The target is a two-component system response regulator from the Terrabacteria group, possibly just one domain of it.

Target sequence: MREAALRVTEPVPEQIEVLFVDDDAGQREMYRRRLERVGYAVRLADSADAAAQEVRARRPQVVVLDIAMPGRDGLSALHELLAIEPTLPVIINTAHSGFTDNFLAWAADAYIAKTAEIGPLLRAIEGAIVR

Starting minibinder sequence: MSKEEKLARKLFRRKALMILAKINKAFYKVVNEAEEKARKEGEEAAKKVKEEVKEVEKPFFKFMLGLLDIFKKIDKILFGNN

Predicted structure:
Amino acid sequence: MREAALRVTEPVPEQIEVLFVDDDAGQREMYRRRLERVGYAVRLADSADAAAQEVRARRPQVVVLDIAMPGRDGLSALHELLAIEPTLPVIINTAHSGFTDNFLAWAADAYIAKTAEIGPLLRAIEGAIVR
Amino acid sequence: MSKEEKLARKLFRRKALMILAKINKAFYKVVNEAEEKARKEGEEAAKKVKEEVKEVEKPFFKFMLGLLDIFKKIDKILFGNN
Repeated sequence: MREAALRVTEPVPEQIEVLFVDDDAGQREMYRRRLERVGYAVRLADSADAAAQEVRARRPQVVVLDIAMPGRDGLSALHELLAIEPTLPVIINTAHSGFTDNFLAWAADAYIAKTAEIGPLLRAIEGAIVR
Repeated sequence: MSKEEKLARKLFRRKALMILAKINKAFYKVVNEAEEKARKEGEEAAKKVKEEVKEVEKPFFKFMLGLLDIFKKIDKILFGNN
């Protein structure tokens, strides 16, 4: 009889956690608010190294890399994260274009051109997490 | 394609990316060391080495894109054509 009441105390389904990585503080805060508004838990990192530390501490459900990546280090951030967690869903969200785009687009879960609208990013996150 | 096959393809591409990233890092370690040495020698030396680096980057990029094409071919062998 009282087992139904105990089921009401079962853990709430786990909220999807996004690690958002951007070296611009204003962009980080803007994207944090927008992602939280649609129901994601958000952690922030300001660099690839900080992102790696966050992933080592607790694996997020998805990482969004929004770093201006100079050409010489364009592969570094993704490589570092995947060395820690090879199955980690990773979205590249960049306005930057360079010689490494072919490699990143081929290997990442999504590679999207940065726009003012958040719709493409939200769809990429959903695609990377789902089933 | 099955879930297991999709995951295996993803992991293969990620391993290929890691190899390419290591090669890129090794190339630029040598380039960065040469540029730093030239910078300590003076502005003329630094400018000259910077121009020489641009000339070696061209064949390096071509080589890297060729490696990517090889990985794409292996990907098709392992996981099927488009």

All the structures and outcomes described here are a model's predictions, and none has been checked by experiment.

## Trial 1: Leu17 and Tyr28

The starting design is the first template, the running best against which mutations are judged. Two binder residues change: leucine 17 to arginine and tyrosine 28 to glutamine. Both sit in the first helix, where Leu17 touches the target's Leu78, Phe103 and Ala107, and Tyr28 rests on its Arg72.

The variant scores far below the template, and the model cannot place it reliably. Burying a charge among hydrophobic residues is a likely cause, though either mutation could contribute.

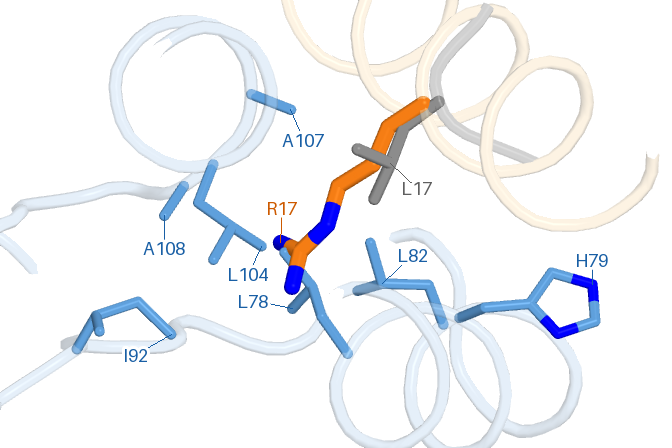
Leucine 17 to arginine, overlaid on the template's pose, with the old side chain gray, the new one orange, and target residues including Leu78, Leu82 and Ala107 blue. Each close-up shows one of several predicted models, with close polar atoms joined by dashes; the discussion ignores those that don't recur across predictions.

## Trial 2: Lys10 and Leu20

Next come lysine 10 to arginine and leucine 20 to isoleucine. Lys10 forms a salt bridge with the target's Asp109, while Leu20 only grazes its Leu75 and Phe103.

Together they are predicted to be harmful, and the binder's placement becomes uncertain. Charge and hydrophobicity are preserved, so side-chain shape may matter at one or both sites.

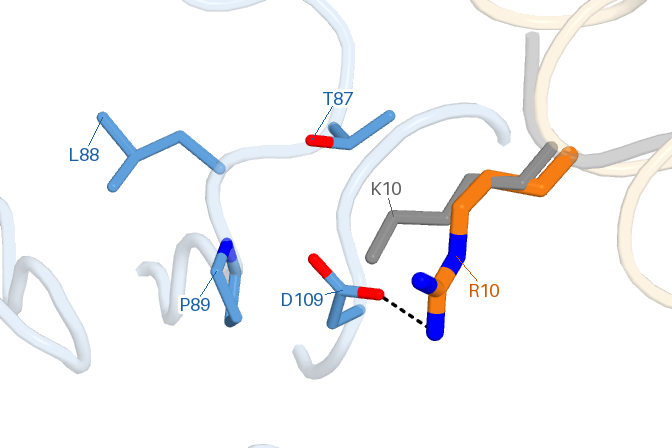
Lysine 10 to arginine, near the target's Thr87 and Asp109.

## Trial 3: Leu17 and Asn32

This trial changes leucine 17 to asparagine and asparagine 32 to aspartate. Leu17 lies against the target's hydrophobic patch around Leu78, and Asn32 hydrogen-bonds to target Arg72.

By the model, the variant is less likely to bind. No dependable pose emerges, but a polar amide is plausibly a poor substitute for leucine on that patch.

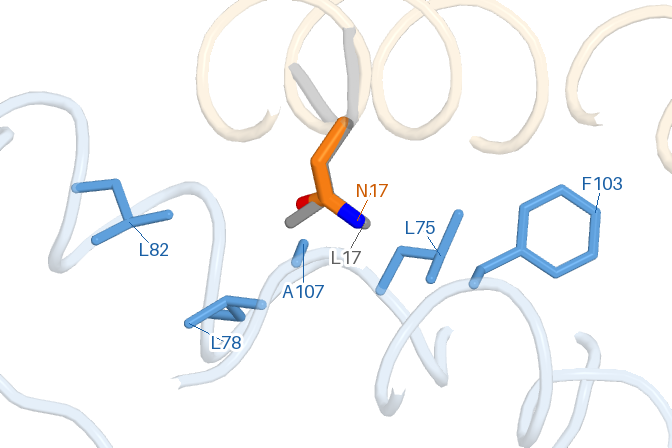
Leucine 17 to asparagine, with the target's Leu78, Phe103 and Ala107.

## Trial 4: Ala21 and Asn32

Asparagine 32 to aspartate returns, now with alanine 21 to threonine. Ala21 fits against the target's Leu75 and His79, while Asn32 bonds to its Arg72.

The pair is inferior by the score and leaves the complex poorly defined. Threonine may crowd a snug site, although Asp32, shared with the previous trial, could also be responsible.

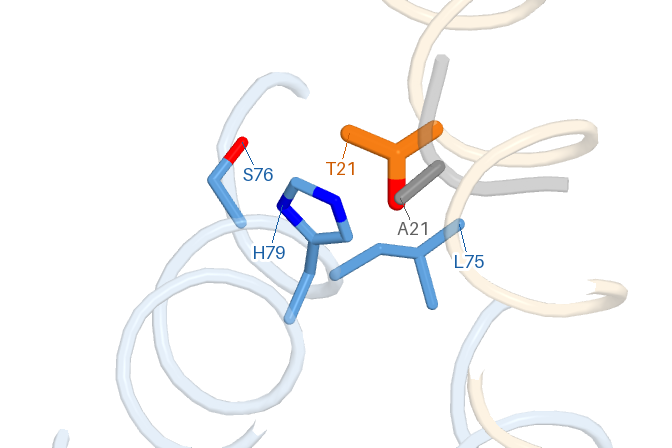
Alanine 21 to threonine, beside the target's Leu75, Ser76 and His79.

## Trial 5: Lys72

In the binder's second helix, lysine 72 to glutamate reverses the charge of a side chain lying against the target's Trp106.

The mutation is predicted to be harmless but brings no gain, so the template stays. Glu72 still touches Trp106, suggesting that this contact relies more on the side chain's carbon stem than on its charged tip.

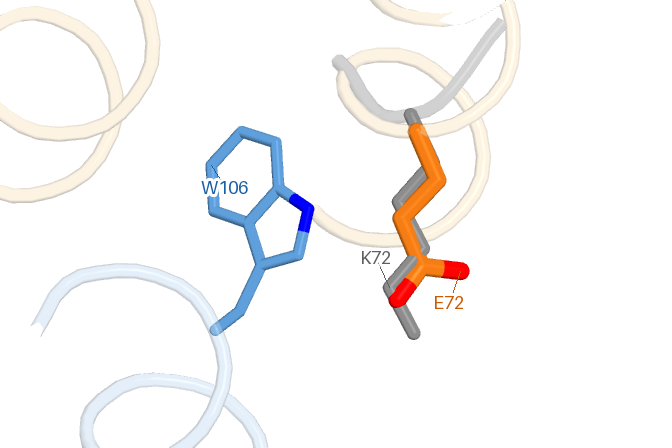
Lysine 72 to glutamate, next to the target's Trp106.

## Trial 6: Leu68

Leucine 68 to arginine alters a second-helix residue nestled among the target's Asn102, Phe103 and Trp106.

A weaker binder is expected. Of those partners, Arg68 keeps only Phe103, and binder Arg13 loses its hydrogen bond to the Trp106 backbone. New polar links elsewhere, including a salt bridge from binder Glu57 to target Arg72, apparently cannot make up for leucine's hydrophobic fit.

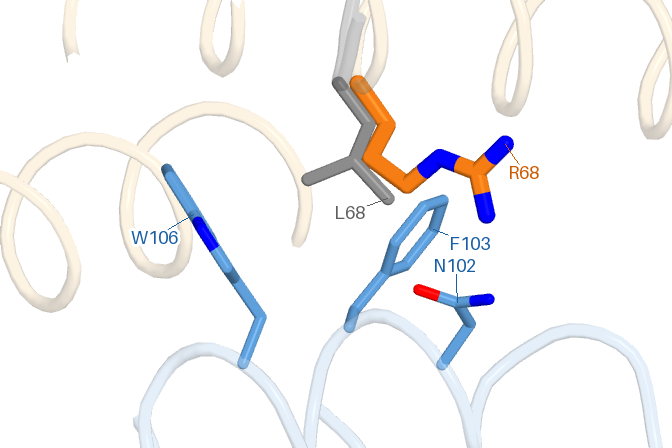
Leucine 68 to arginine, among the target's Asn102, Phe103 and Trp106.

## Trial 7: Met64

Methionine 64 to tyrosine puts a ring where a flexible binder side chain meets the target's Phe99 and Phe103.

This design scores below the template, with no trustworthy pose to inspect. Methionine may bend around the two target rings in a way that the stiffer tyrosine cannot.

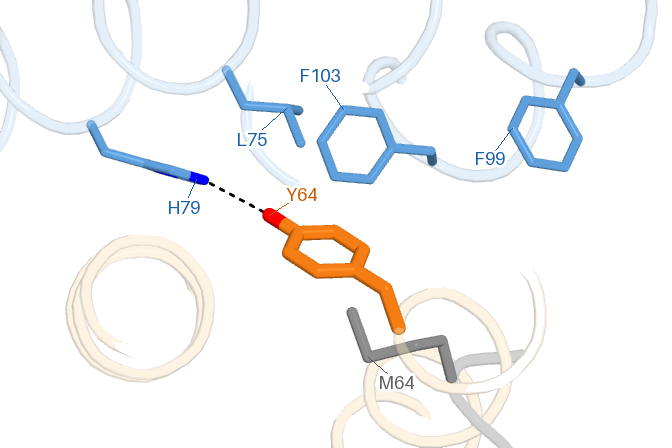
Methionine 64 to tyrosine, with the target's Leu75, His79, Phe99 and Phe103.

## Trial 8: Phe61

The binder's Phe61 leans on the target's Phe99. Changing phenylalanine 61 to leucine removes the ring but keeps the position hydrophobic.

The variant scores about level with the template and is not kept. Leu61 still reaches Phe99, so this contact does not seem to require an aromatic partner.

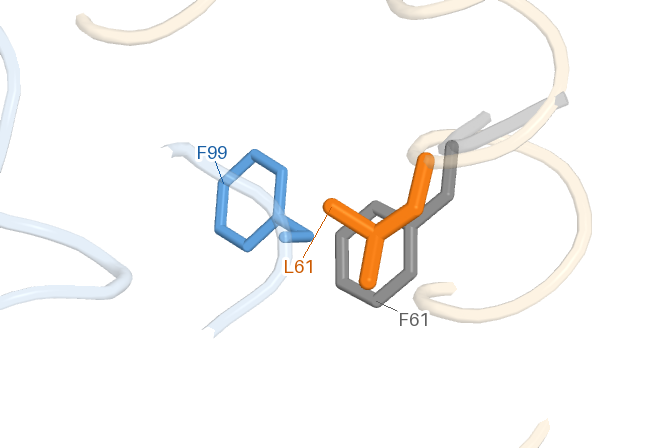
Phenylalanine 61 to leucine, beside the target's Phe99.

## Trial 9: Phe61 again

Phenylalanine 61 to histidine places a smaller, more polar ring at the same contact with target Phe99.

By the model, this design is far more likely to bind, and it becomes the template. His61 touches Phe99 just as its predecessor does, so the contacts alone do not explain the gain.

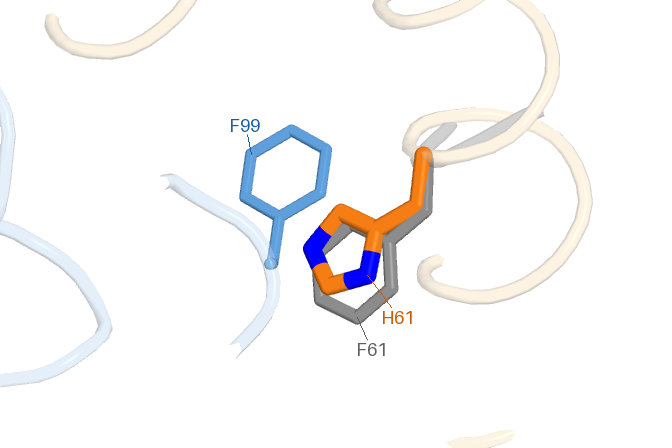
Phenylalanine 61 to histidine, beside the target's Phe99.

## Trial 10: Leu20

In the new template, binder Leu20 rests on the target's Phe103. The mutation is leucine 20 to valine.

The result is inferior by the score. Val20 still meets Phe103, but the binder's Leu17, Met64 and Leu65 all lose that ring, while Leu17 picks up target His79 and Leu65 target Asn102. A short side chain that branches near the backbone may unsettle the surrounding packing.

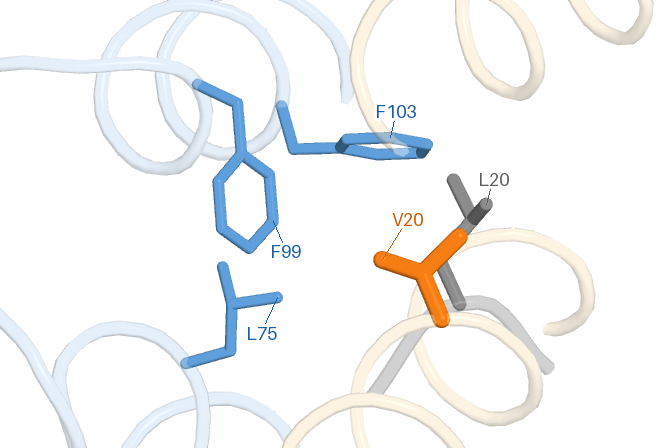
Leucine 20 to valine, with the target's Leu75, Phe99 and Phe103.

## Trial 11: Phe12 and Leu68

Phenylalanine 12 to alanine is paired with leucine 68 to isoleucine. Both original residues touch the target's Trp106, and Leu68 also meets its Asn102 and Phe103.

The variant is expected to be a much weaker binder. Ala12 has no stable partner, and Ile68 retains only Phe103. The binder's Met64 and Leu65 also slip off Phe103, and its Phe71 off Trp106. Uncovering these target rings probably accounts for the drop, though the two mutations cannot be separated.

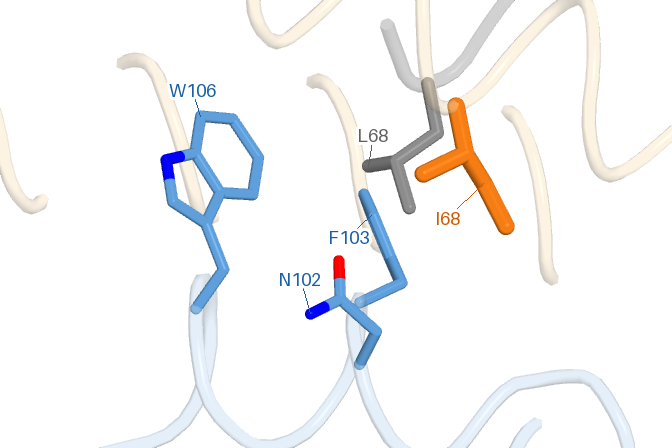
Leucine 68 to isoleucine, with the target's Asn102, Phe103 and Trp106.

## Trial 12: Lys22 and Leu65

Here the mutations are lysine 22 to glutamate and leucine 65 to phenylalanine. Lys22 hardly reaches the target's His79, while Leu65 lies against its Phe99 and Phe103.

The pair is superior by the score, and both mutations join His61 in the template. Glu22 hydrogen-bonds to His79, and Phe65 keeps both ring contacts while extending to target Asn102. The benefit could come from the new bond, the broader packing or both.

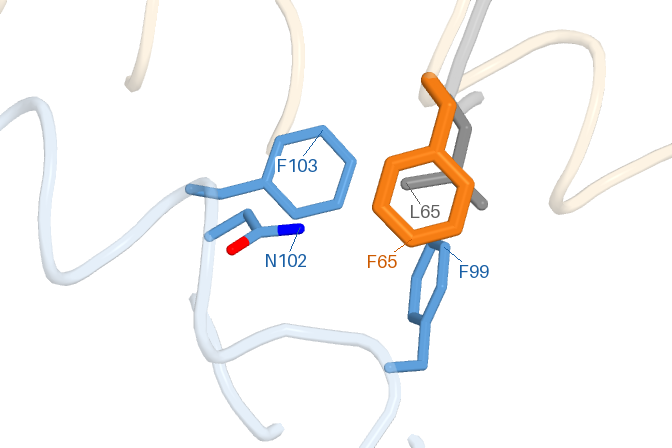
Leucine 65 to phenylalanine, with the target's Phe99, Asn102 and Phe103.

## Trial 13: Arg14 and Tyr28

This trial takes arginine 14 to tryptophan and tyrosine 28 to tryptophan. Arg14 touches the target's Leu82, hydrogen-bonds to the backbone of its Pro86 and Leu88, and pairs with its Asp109. Tyr28 sits against target Arg72.

The combination is predicted to be very harmful, and the model finds no convincing placement. Tryptophan cannot reproduce arginine's charge or its spread of hydrogen bonds, a likely cost, though extra bulk at position 28 may also count.

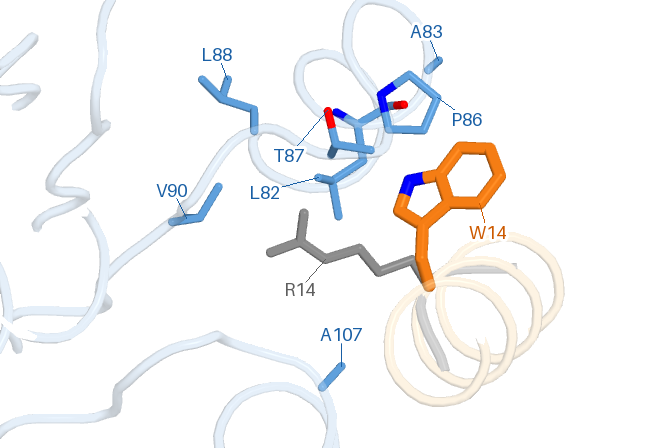
Arginine 14 to tryptophan, near the target's Leu82, Pro86 and Leu88.

## Trial 14: A ring at position 20

Leucine 20 to tryptophan greatly enlarges a binder residue that contacts the target's Phe103.

It scores far below the template. Trp20 reaches the target's Leu75, Phe99, Thr100 and Phe103, and binder Phe71 also gains Phe103. However, the binder's Met64 and Phe65 lose that ring, and its Met18 loses target Leu82. Tryptophan seems to win its contacts by displacing useful neighbors.

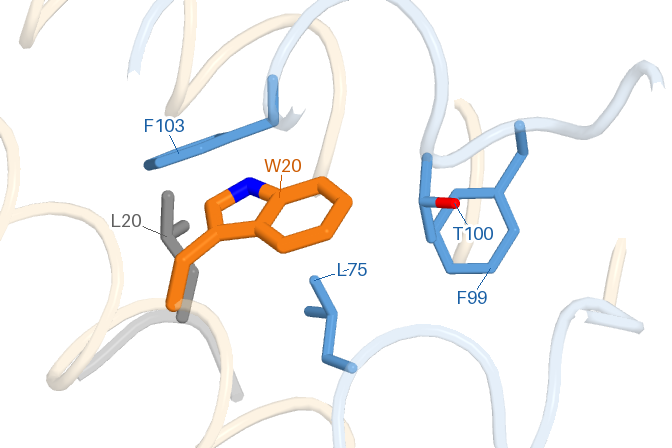
Leucine 20 to tryptophan, among the target's Leu75, Phe99, Thr100 and Phe103.

## Trial 15: Leu20 and Glu35

Leucine 20 to lysine comes with glutamate 35 to aspartate. Leu20 touches target Phe103, and Glu35 makes a salt bridge with target Arg72.

Binding is much less likely, by the model. Lys20 stays on Phe103, but Asp35 holds no lasting contact. Among other shifts, binder Asn24 loses its bond to the Arg72 backbone, and His61 leaves target Phe99. Aspartate may be too short for the bridge, and lysine's charge may be unwelcome among hydrophobic neighbors.

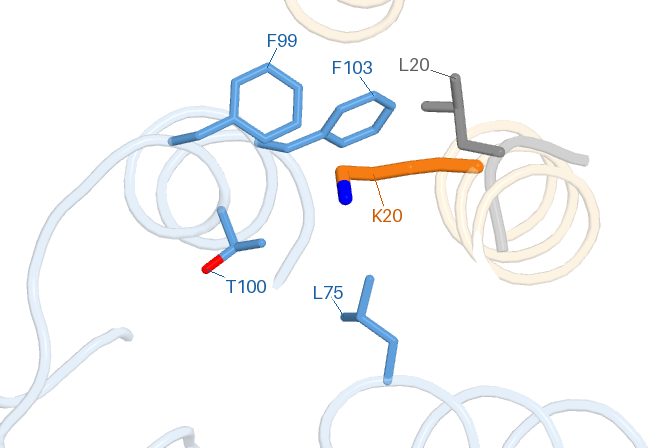
Leucine 20 to lysine, with the target's Leu75, Phe99, Thr100 and Phe103.

## Trial 16: Glu22 and Lys72

The mutations are glutamate 22 to glycine and lysine 72 to arginine. Glu22 bonds to the target's His79, and Lys72 lies along its Trp106.

This variant is far inferior by the score. Arg72 keeps the Trp106 contact, but the His79 bond disappears and binder Met18 parts from target Leu82. Glycine, which also tends to destabilize helices, is the likelier cause, although it is not tested alone.

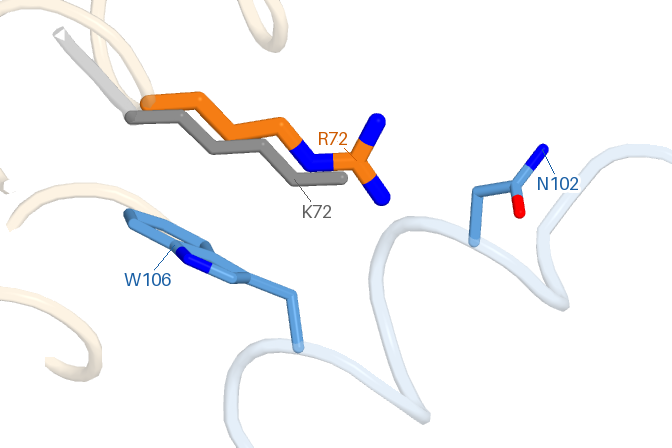
Lysine 72 to arginine, near the target's Asn102 and Trp106.

## Trial 17: Leu17

Leucine 17 to phenylalanine enlarges the binder residue facing the target's Leu78, Phe103 and Ala107.

A much stronger binder is expected, and Phe17 enters the template. The ring keeps those partners and adds the target's Leu75, His79, Leu82 and Leu104. It appears to fill a hydrophobic pocket that leucine only partly occupies, outweighing the contacts that binder Ala16 and Phe71 lose with target Trp106.

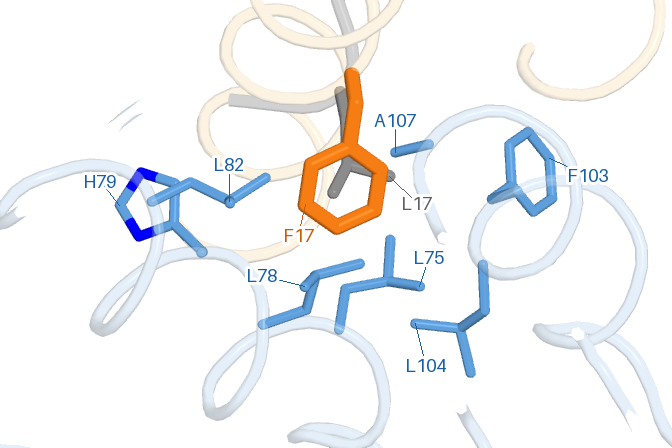
Leucine 17 to phenylalanine, with target residues including Leu75, Leu78, Leu82, Phe103 and Leu104.

## Trial 18: Asp75

Aspartate 75 to glutamate lengthens a second-helix side chain that touches the target's Trp106.

The score is essentially unchanged, and the template keeps Asp75. Glu75 hydrogen-bonds to Trp106, and the binder's Ala16 and Phe71 regain that ring. The new bond may add little because it competes with water.

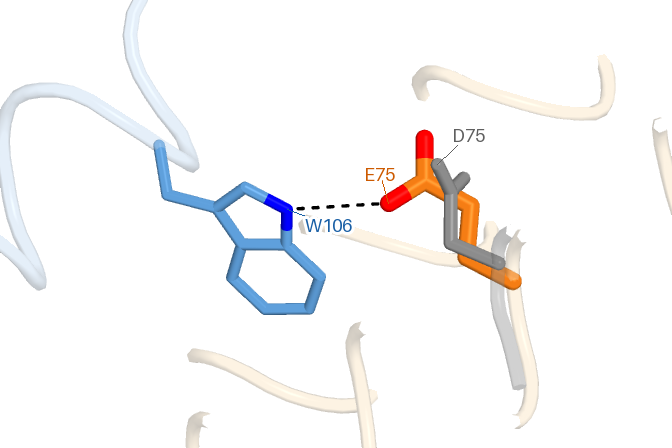
Aspartate 75 to glutamate, next to the target's Trp106.

## Trial 19: An amide at position 20

Leucine 20 to glutamine puts a polar, uncharged side chain where leucine meets the target's Phe103.

The mutation is predicted to be neutral and is not adopted. Gln20 maintains the contact, and the binder's Ala16 and Phe71 again touch target Trp106. In this template at least, moderate size and flexibility may matter more here than strict hydrophobicity.

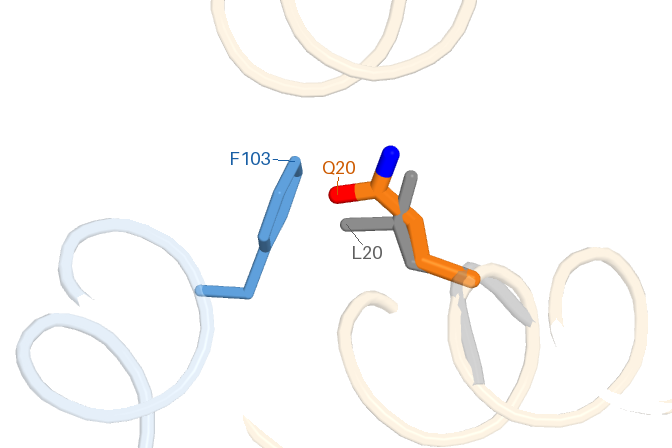
Leucine 20 to glutamine, beside the target's Phe103.

## What this target wants

The best design is the template from trial 17, which scores far above the start. It carries leucine 17 to phenylalanine, lysine 22 to glutamate, phenylalanine 61 to histidine and leucine 65 to phenylalanine.

Final sequence: MSKEEKLARKLFRRKAFMILAEINKAFYKVVNEAEEKARKEGEEAAKKVKEEVKEVEKPFHKFMFGLLDIFKKIDKILFGNN

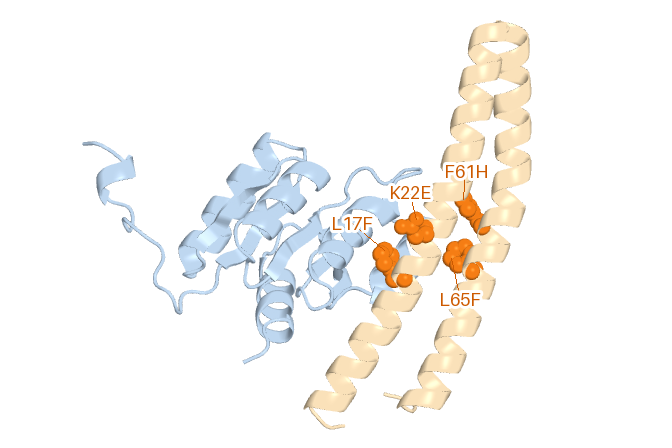
The final complex, with the target pale blue, the binder pale orange and the side chains that differ from the start as orange spheres.

The predictions favor a hydrophobic center, with binder Phe17 filling the pocket around the target's Leu78, Leu82 and Phe103. Beside it, the binder's Met64, Phe65 and Leu68 together cover the target's aromatic Phe99, Phe103 and Trp106. Histidine is preferred at binder position 61 for reasons that remain unclear, and position 20 does best with a medium-sized, uncharged residue such as leucine or glutamine.

Around that center, the favored design matches the target's polar groups. The binder's positive Lys10 and Arg14 engage target Asp109 and the loop backbone from Pro86 to Leu88, its Glu22 bonds to target His79, and its Asn24, Tyr28, Asn32 and Glu35 surround target Arg72. Where these positions are tested, it is only in paired mutations, so their individual worth is less certain.

The predictions argue against charged or polar residues at binder position 17, arginine at 68, tyrosine at 64, and great bulk or branching near the backbone at 20. They also discourage adding contacts at one position at the expense of its neighbors' hold on the target's Phe103.